# Reading a minibinder interface on a bacterial CXXX repeat peptide modification system protein

The starting design was a 93-residue minibinder that lay across the helices of its target, a bacterial CXXX repeat peptide modification system protein, and ran its N-terminal loop alongside one of the target's strands.

Target sequence: MKKLVGTVTNEEKCEIQTLFERRNGLNELAGILTVDNEVLYEKLVKDIGETGMKFQNWWDRMSSQYQWESTENGNWEIDFDTNEIYLIYE

Starting binder: SRTIRVPQPGARRKYVDEFTLEDKKGREIRILRTFWSEDGSLNIEVEVEKEDVSAEVYMEFPPGVNAGEAHRRAVKEALRRLREEEEEARRRQ

Co-folded model of the target and the binder:
Amino acid sequence: MKKLVGTVTNEEKCEIQTLFERRNGLNELAGILTVDNEVLYEKLVKDIGETGMKFQNWWDRMSSQYQWESTENGNWEIDFDTNEIYLIYE
Amino acid sequence: SRTIRVPQPGARRKYVDEFTLEDKKGREIRILRTFWSEDGSLNIEVEVEKEDVSAEVYMEFPPGVNAGEAHRRAVKEALRRLREEEEEARRRQ
């Protein structure tokens, strides 16, 4: 089941889209690194950690600000073209 | 049109992310991080796996810790333990 529960501003959408794209890029870069290059992989893991925290912080901030409808085991989904937030539930 | 989907933080306030690294022989090391905040503290659980060997660490960091450093330290410790488990497995062969 999919239900429209809100929208975000373009600036808010751009923030999470940038974090999402950065997370994907960092994860891809990690897949081609070896643990032998300790300086580089540790810097990358630090970046992955910071990006992940910012990604989750965005969802926490937006849901607190907008008070979107939620369910116990539901998911939220953002559409990057429309800035719409959907609740995905069973 | 592009979308992303995330679990609600509702009753489950834990966040999960996974990435891979390679060892020097090209074998994949899978790294699964689960992290959450509790009373301001950052809690990080890291599970690492390579072939049939695995290790897991749990670390708690005080409020205000630099998030990137906390994640780096937790992953570093998990990889150290994986190496120990790998060495132990070799001795049993």

In that loop, the binder's R2, I4 and V6 made backbone hydrogen bonds with the target's F80, I78 and W76. The binder's first strand crossed the helices, placing Y15 against the target's Q56, F19 against V45 and I48, and L21 against A30, V35 and Y41. The binder's helix added salt bridges to the target's E42 and K46.

All structures and outcomes here are computed predictions, and none has been tested by experiment. Each step mutated the running best and was compared with it.

## The N-terminal loop and the first strand

Step 1 combined S1N and Y15D, and the modelled interface deteriorated sharply. S1 had hydrogen-bonded to the target's D79, while Y15 had rested on Q56 and hydrogen-bonded to D60. The variant had no reliable placement. An aspartate near D60 may have been repelled, though either mutation could have contributed.

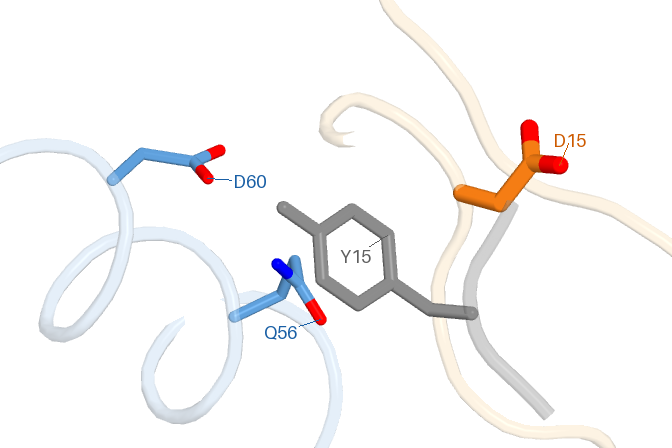
Y15D beside the target's Q56 and D60, with the old side chain in gray, the new one in orange and target residues in blue. These views use one predicted model apiece and draw its polar contacts as dashes; the discussion ignores those that don't recur across predictions.

Step 2, Y15A with L21F, was predicted to be very damaging. Alanine removed the ring that had met the target's Q56, and phenylalanine added bulk where leucine had fitted against A30, V35 and Y41. No dependable pose emerged, and the two effects could not be separated.

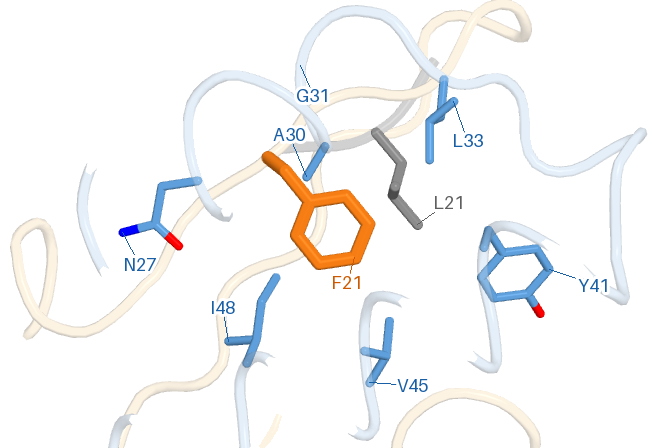
L21F laid onto the earlier design's pose, near the target's A30, L33, Y41 and V45.

In step 3, I4A alone made the modelled interface much worse. I4 had nestled among the target's F20, F55, I78 and F80, and the variant could not be placed with confidence. Alanine can form the same backbone hydrogen bond but fills far less space, so lost hydrophobic packing was the likely cause.

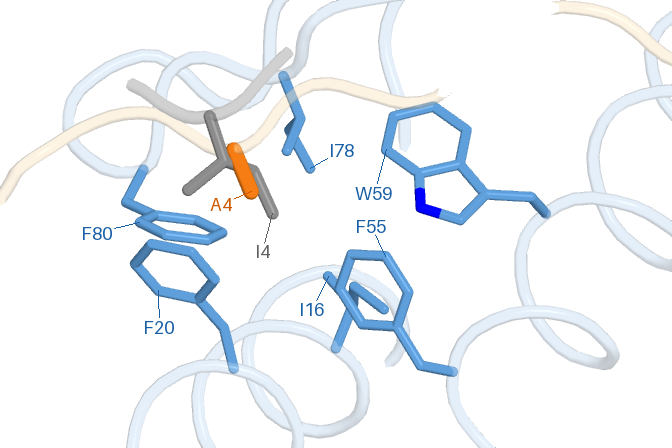
I4A among the target's F20, F55, I78 and F80.

Step 4 paired Y15F with K24M and brought a large deterioration in the model. Phenylalanine lacked the hydroxyl that had bonded to the target's D60, and methionine removed a positive charge that had lain against D36. Either loss might explain why the pose became uncertain.

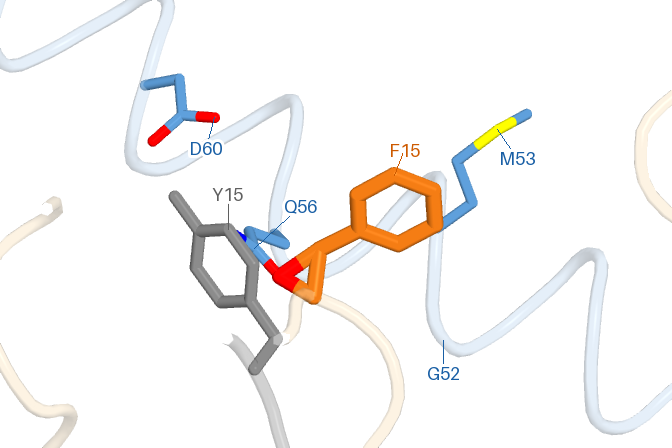
Y15F with the target's G52, M53, Q56 and D60.

E22A, in step 5, was predicted to be highly damaging. The backbone of E22 had hydrogen-bonded to the target's L33 and V35, which alanine only grazed. Nearby, the binder's T20 lost its backbone bond to G31 and L21 lost contact with V35, and new contacts elsewhere did not compensate. The glutamate side chain may have helped hold this strand against the target's loop.

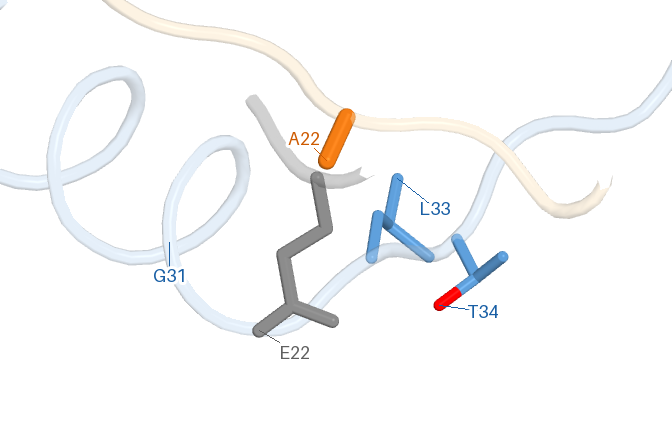
E22A next to the target's G31, L33 and T34.

With Q8V in step 6, the modelled interface deteriorated severely. Q8 had lain against the target's S70, N75 and W76 and hydrogen-bonded to the backbone of T71 and G74. Valine is shorter and has no polar side-chain group, a plausible reason why no convincing pose remained.

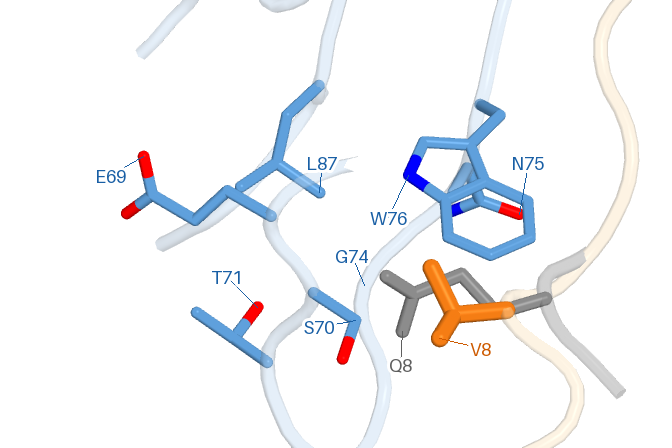
Q8V near the target's S70, T71, G74, N75 and W76.

Step 7 introduced D23Y, which was predicted to do great damage. D23 had only brushed the target's T34 and V35, yet the variant had no trustworthy placement. The old contacts do not explain so large an effect.

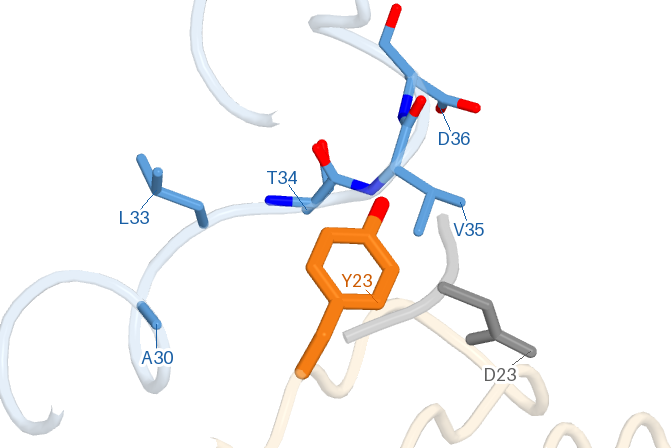
D23Y laid onto the earlier design's pose, beside the target's T34, V35 and D36.

The modelled interface also deteriorated steeply with T20D in step 8. T20 had shared a backbone hydrogen bond with the target's G31, and the variant's position was unresolved. Aspartate favors strands less than threonine does, so it may have disturbed the backbone shape behind that bond.

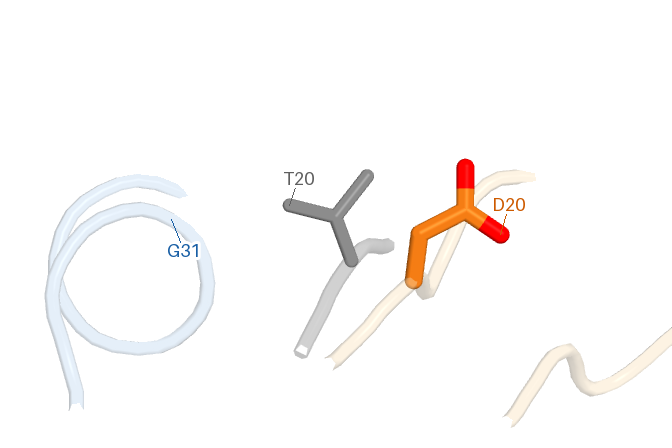
T20D and the target's G31.

Step 9, I4A with L21M, was predicted to be strongly damaging. It altered the side chains facing two hydrophobic patches, around the target's F20 and Y41, and left no reliable pose. Since I4A had been very damaging alone, this revealed little about methionine.

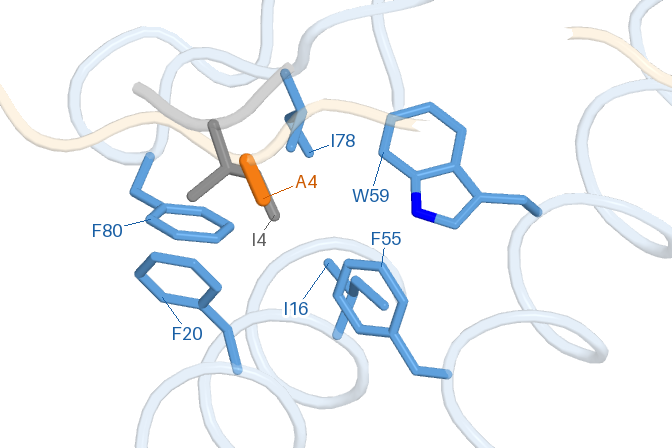
I4A with the target's I16, F20, F55, W59, I78 and F80.

After P9V in step 10, the modelled interface was far poorer. P9 had leaned on the target's W76, and the variant could not be confidently positioned. Valine is also nonpolar, which suggests that proline's ring shape or its restraint of the loop mattered.

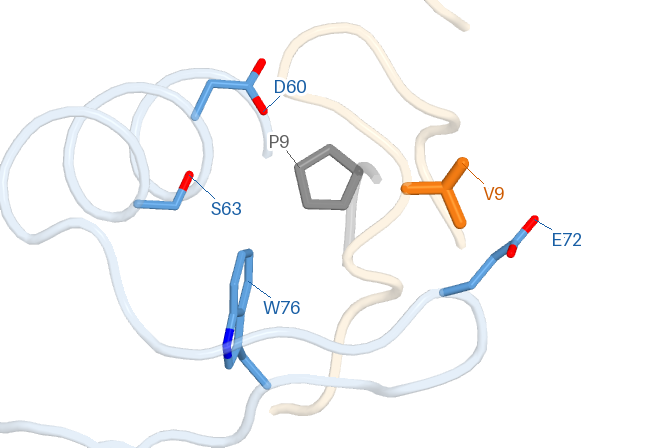
P9V near the target's D60, S63, E72 and W76.

## The N-terminus, the strand's far end and the start of the helix

Step 11 joined R2V to A67M, a pair predicted to be severely damaging. R2 had lain against the target's F80 and bonded to its backbone, while A67 had touched M53. Methionine may have crowded that spot, but with two mutations and no credible pose, the cause stayed open.

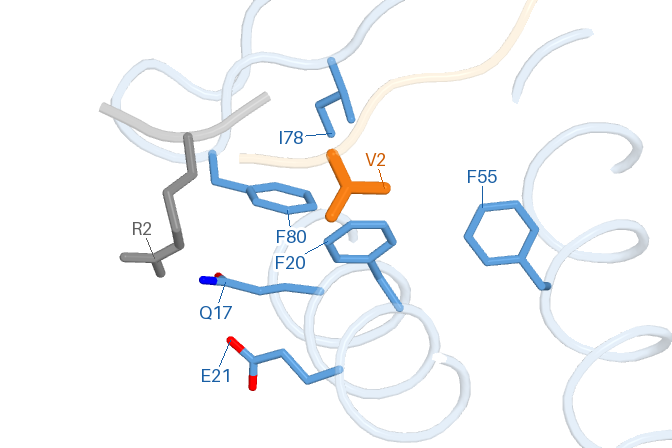
R2V laid onto the earlier design's pose, near the target's Q17, F20, E21 and F80.

In step 12, S1H and E22D made the modelled interface deteriorate, so the starting design remained the running best. H1 kept no steady contact in place of serine's bond to the target's D79. D22 lost the backbone bonds to L33 and V35 and merely skimmed A30. The binder's T20 again let go of G31, an echo of E22A that points toward position 22 without clearing S1H.

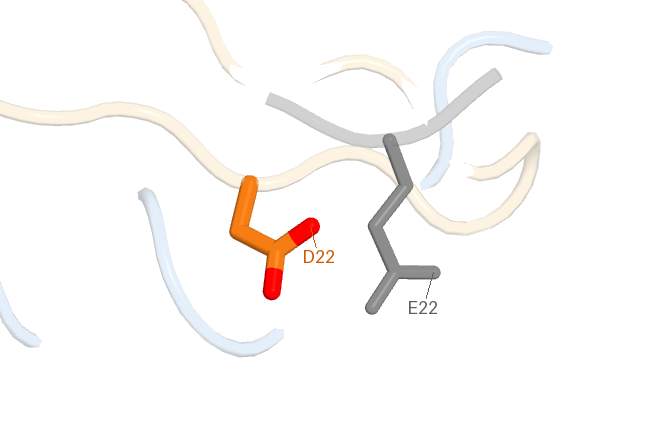
E22D with the old binder laid onto the new pose and no target residue close enough to draw.

Step 13 combined N66D and A67G, and the modelled interface improved, making this the running best. N66 had scarcely reached the target's K46 and E50, and D66 now sat near the like-charged E50, normally an unfavorable arrangement. G67 largely withdrew from the target's M53, while the binder's H71 gained contact with it. Removing the methyl group may have let the helix settle differently, but neither mutation was tested alone.

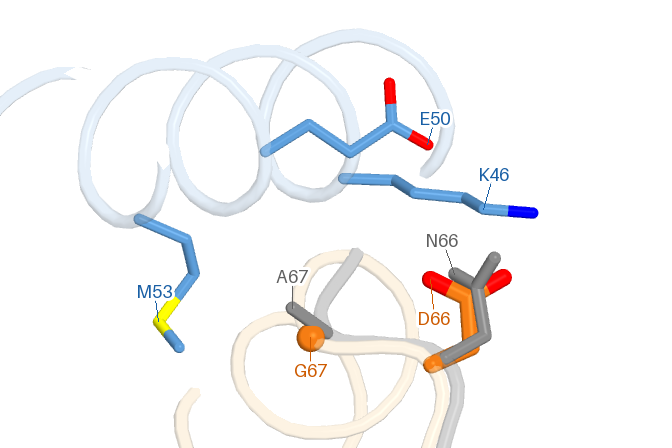
N66D and A67G with the target's K46, E50 and M53.

## The helix face and the hydrophobic patches

R72Q, made in step 14 on top of N66D and A67G, was predicted to be tolerated, but offered no clear gain and was not kept. Glutamine still lay against the target's E42 and K46, replacing the salt bridge to E42 with a hydrogen bond to its backbone. The binder's E69 also regained a salt bridge with K46. A positive charge at position 72 therefore seemed dispensable.

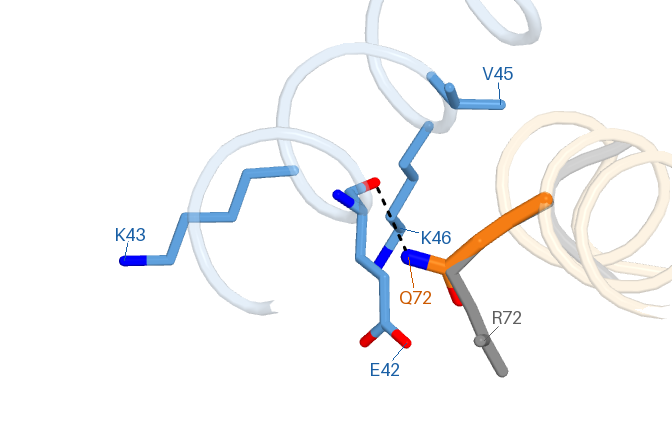
R72Q facing the target's E42, K43, V45 and K46.

Step 15 brought L21M together with E22A, and the modelled interface deteriorated greatly. L21 had sat against the target's A30, V35 and Y41, and E22 had bonded to the backbone of L33 and V35. The variant had no secure placement. E22A had been very damaging in the starting design and may have sufficed here too.

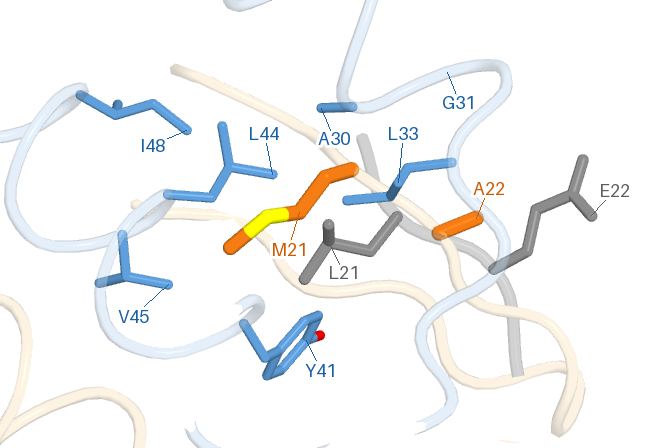
L21M and E22A near the target's A30, G31, L33 and Y41.

V6I and D17E, in step 16, left the modelled interface about as good as before and were not carried forward. In the running best, V6 rested on the target's F55; isoleucine added contact with W59 and a backbone bond to W76. The longer E17 formed a salt bridge with the target's R23, which D17 had hardly reached. These extra contacts brought no evident benefit.

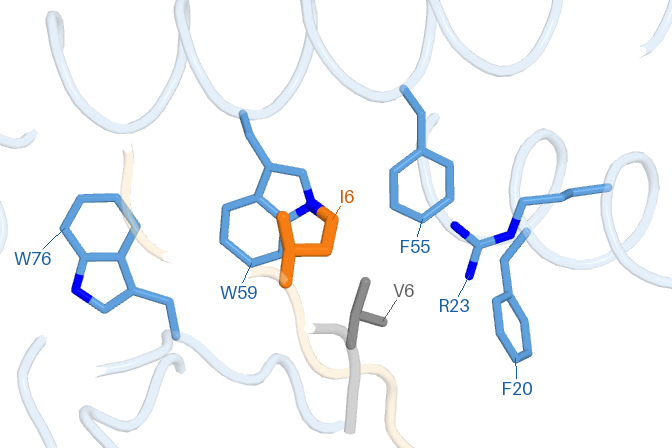
V6I among the target's F20, R23, F55, W59 and W76.

Step 17, V6A, was predicted to be heavily damaging. Alanine touched the target's W59 and bonded to the backbone of W76, but lost F55. Farther away, the binder's Y15, F19 and L21 lost contacts with D60, V45 and V35, respectively. Given that isoleucine had been tolerated alongside D17E, position 6 probably needed enough hydrophobic bulk to reach F55.

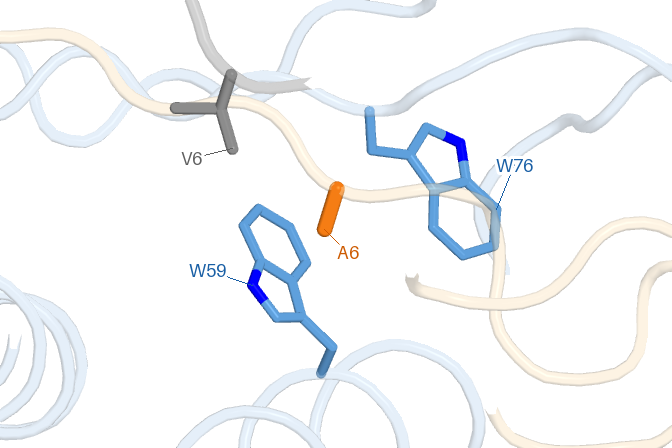
V6A with the old binder laid onto the new pose, beside the target's W59 and W76.

With V75F in step 18, the modelled interface deteriorated drastically. V75 had sat against the target's V45, and the variant yielded no dependable pose. An aromatic ring was probably too large for this meeting point between helices.

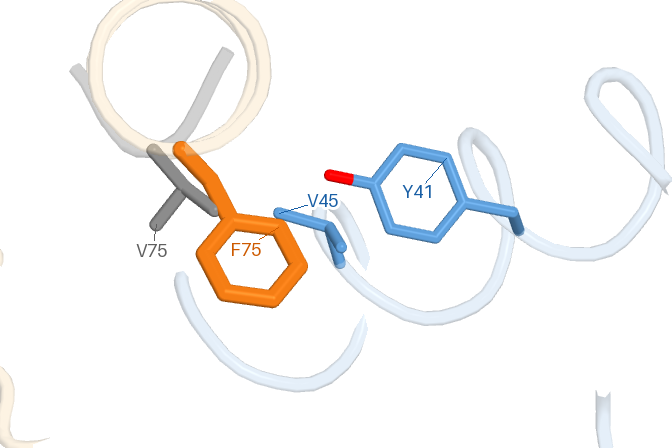
V75F opposite the target's Y41 and V45.

Step 19, R72L, was predicted to be advantageous and was kept. Leucine gave up the salt bridge to the target's E42 and the contact with K46, but still lay against E42 and now reached V45. Elsewhere, the binder's Y15 traded its D60 hydrogen bond for contact with G52 and F55, and H71 left M53. Since glutamine had dropped the charge without benefit, the gain plausibly came from nonpolar packing against V45.

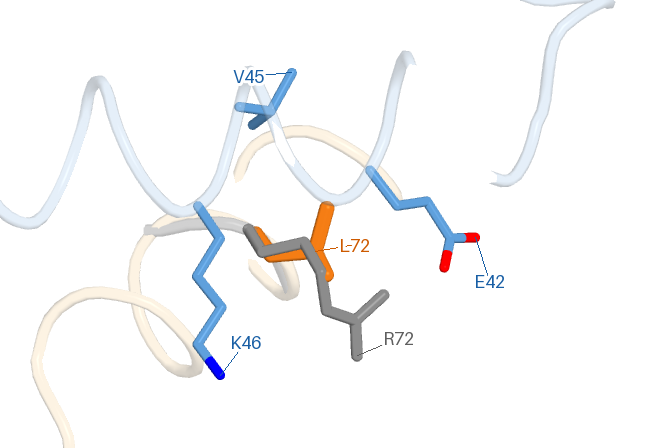
R72L facing the target's E42, V45 and K46.

## What this target wants from a binder

The best design overall carried N66D, A67G and R72L. Its interface was confidently predicted and, in the model, far better than that of the starting design.

Final binder: SRTIRVPQPGARRKYVDEFTLEDKKGREIRILRTFWSEDGSLNIEVEVEKEDVSAEVYMEFPPGVDGGEAHLRAVKEALRRLREEEEEARRRQ

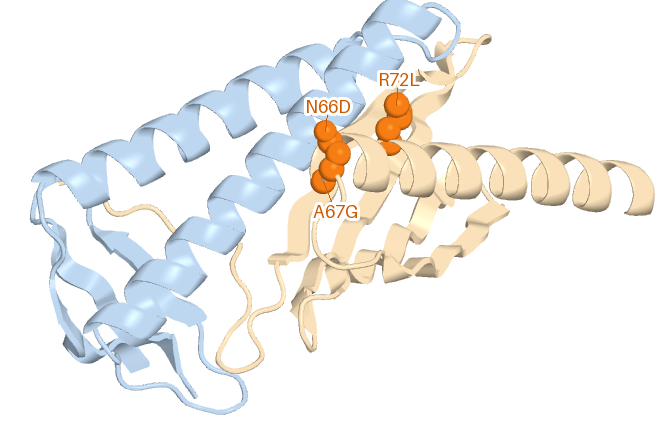
The whole final complex, with the target in pale blue, the binder in pale orange and side chains that differ from the start as orange spheres.

In the binder's N-terminal loop, the predictions favored substantial branched hydrophobic side chains against the target's F20, F55, W59 and F80: isoleucine at position 4, and valine or probably isoleucine at 6. Alanine was very damaging at either site, as was valine in place of Q8 or P9.

Along the first strand, they favored keeping T20 and E22, whose backbones bonded to the target's G31, L33 and V35, and avoiding tyrosine at 23. Y15, F19 and L21 supplied aromatic and aliphatic packing, although F19 was never mutated and the other two changed only alongside other mutations.

On the binder's helix, the predictions favored moderately sized nonpolar side chains around the target's V45, with leucine at 72 and valine rather than phenylalanine at 75. D66 and G67 were favored as a pair, and E69 and K76 provided salt bridges to the target's K46 and E42. The modelled gains came in and just before this helix, with the sequence of the N-terminal loop and first strand left intact.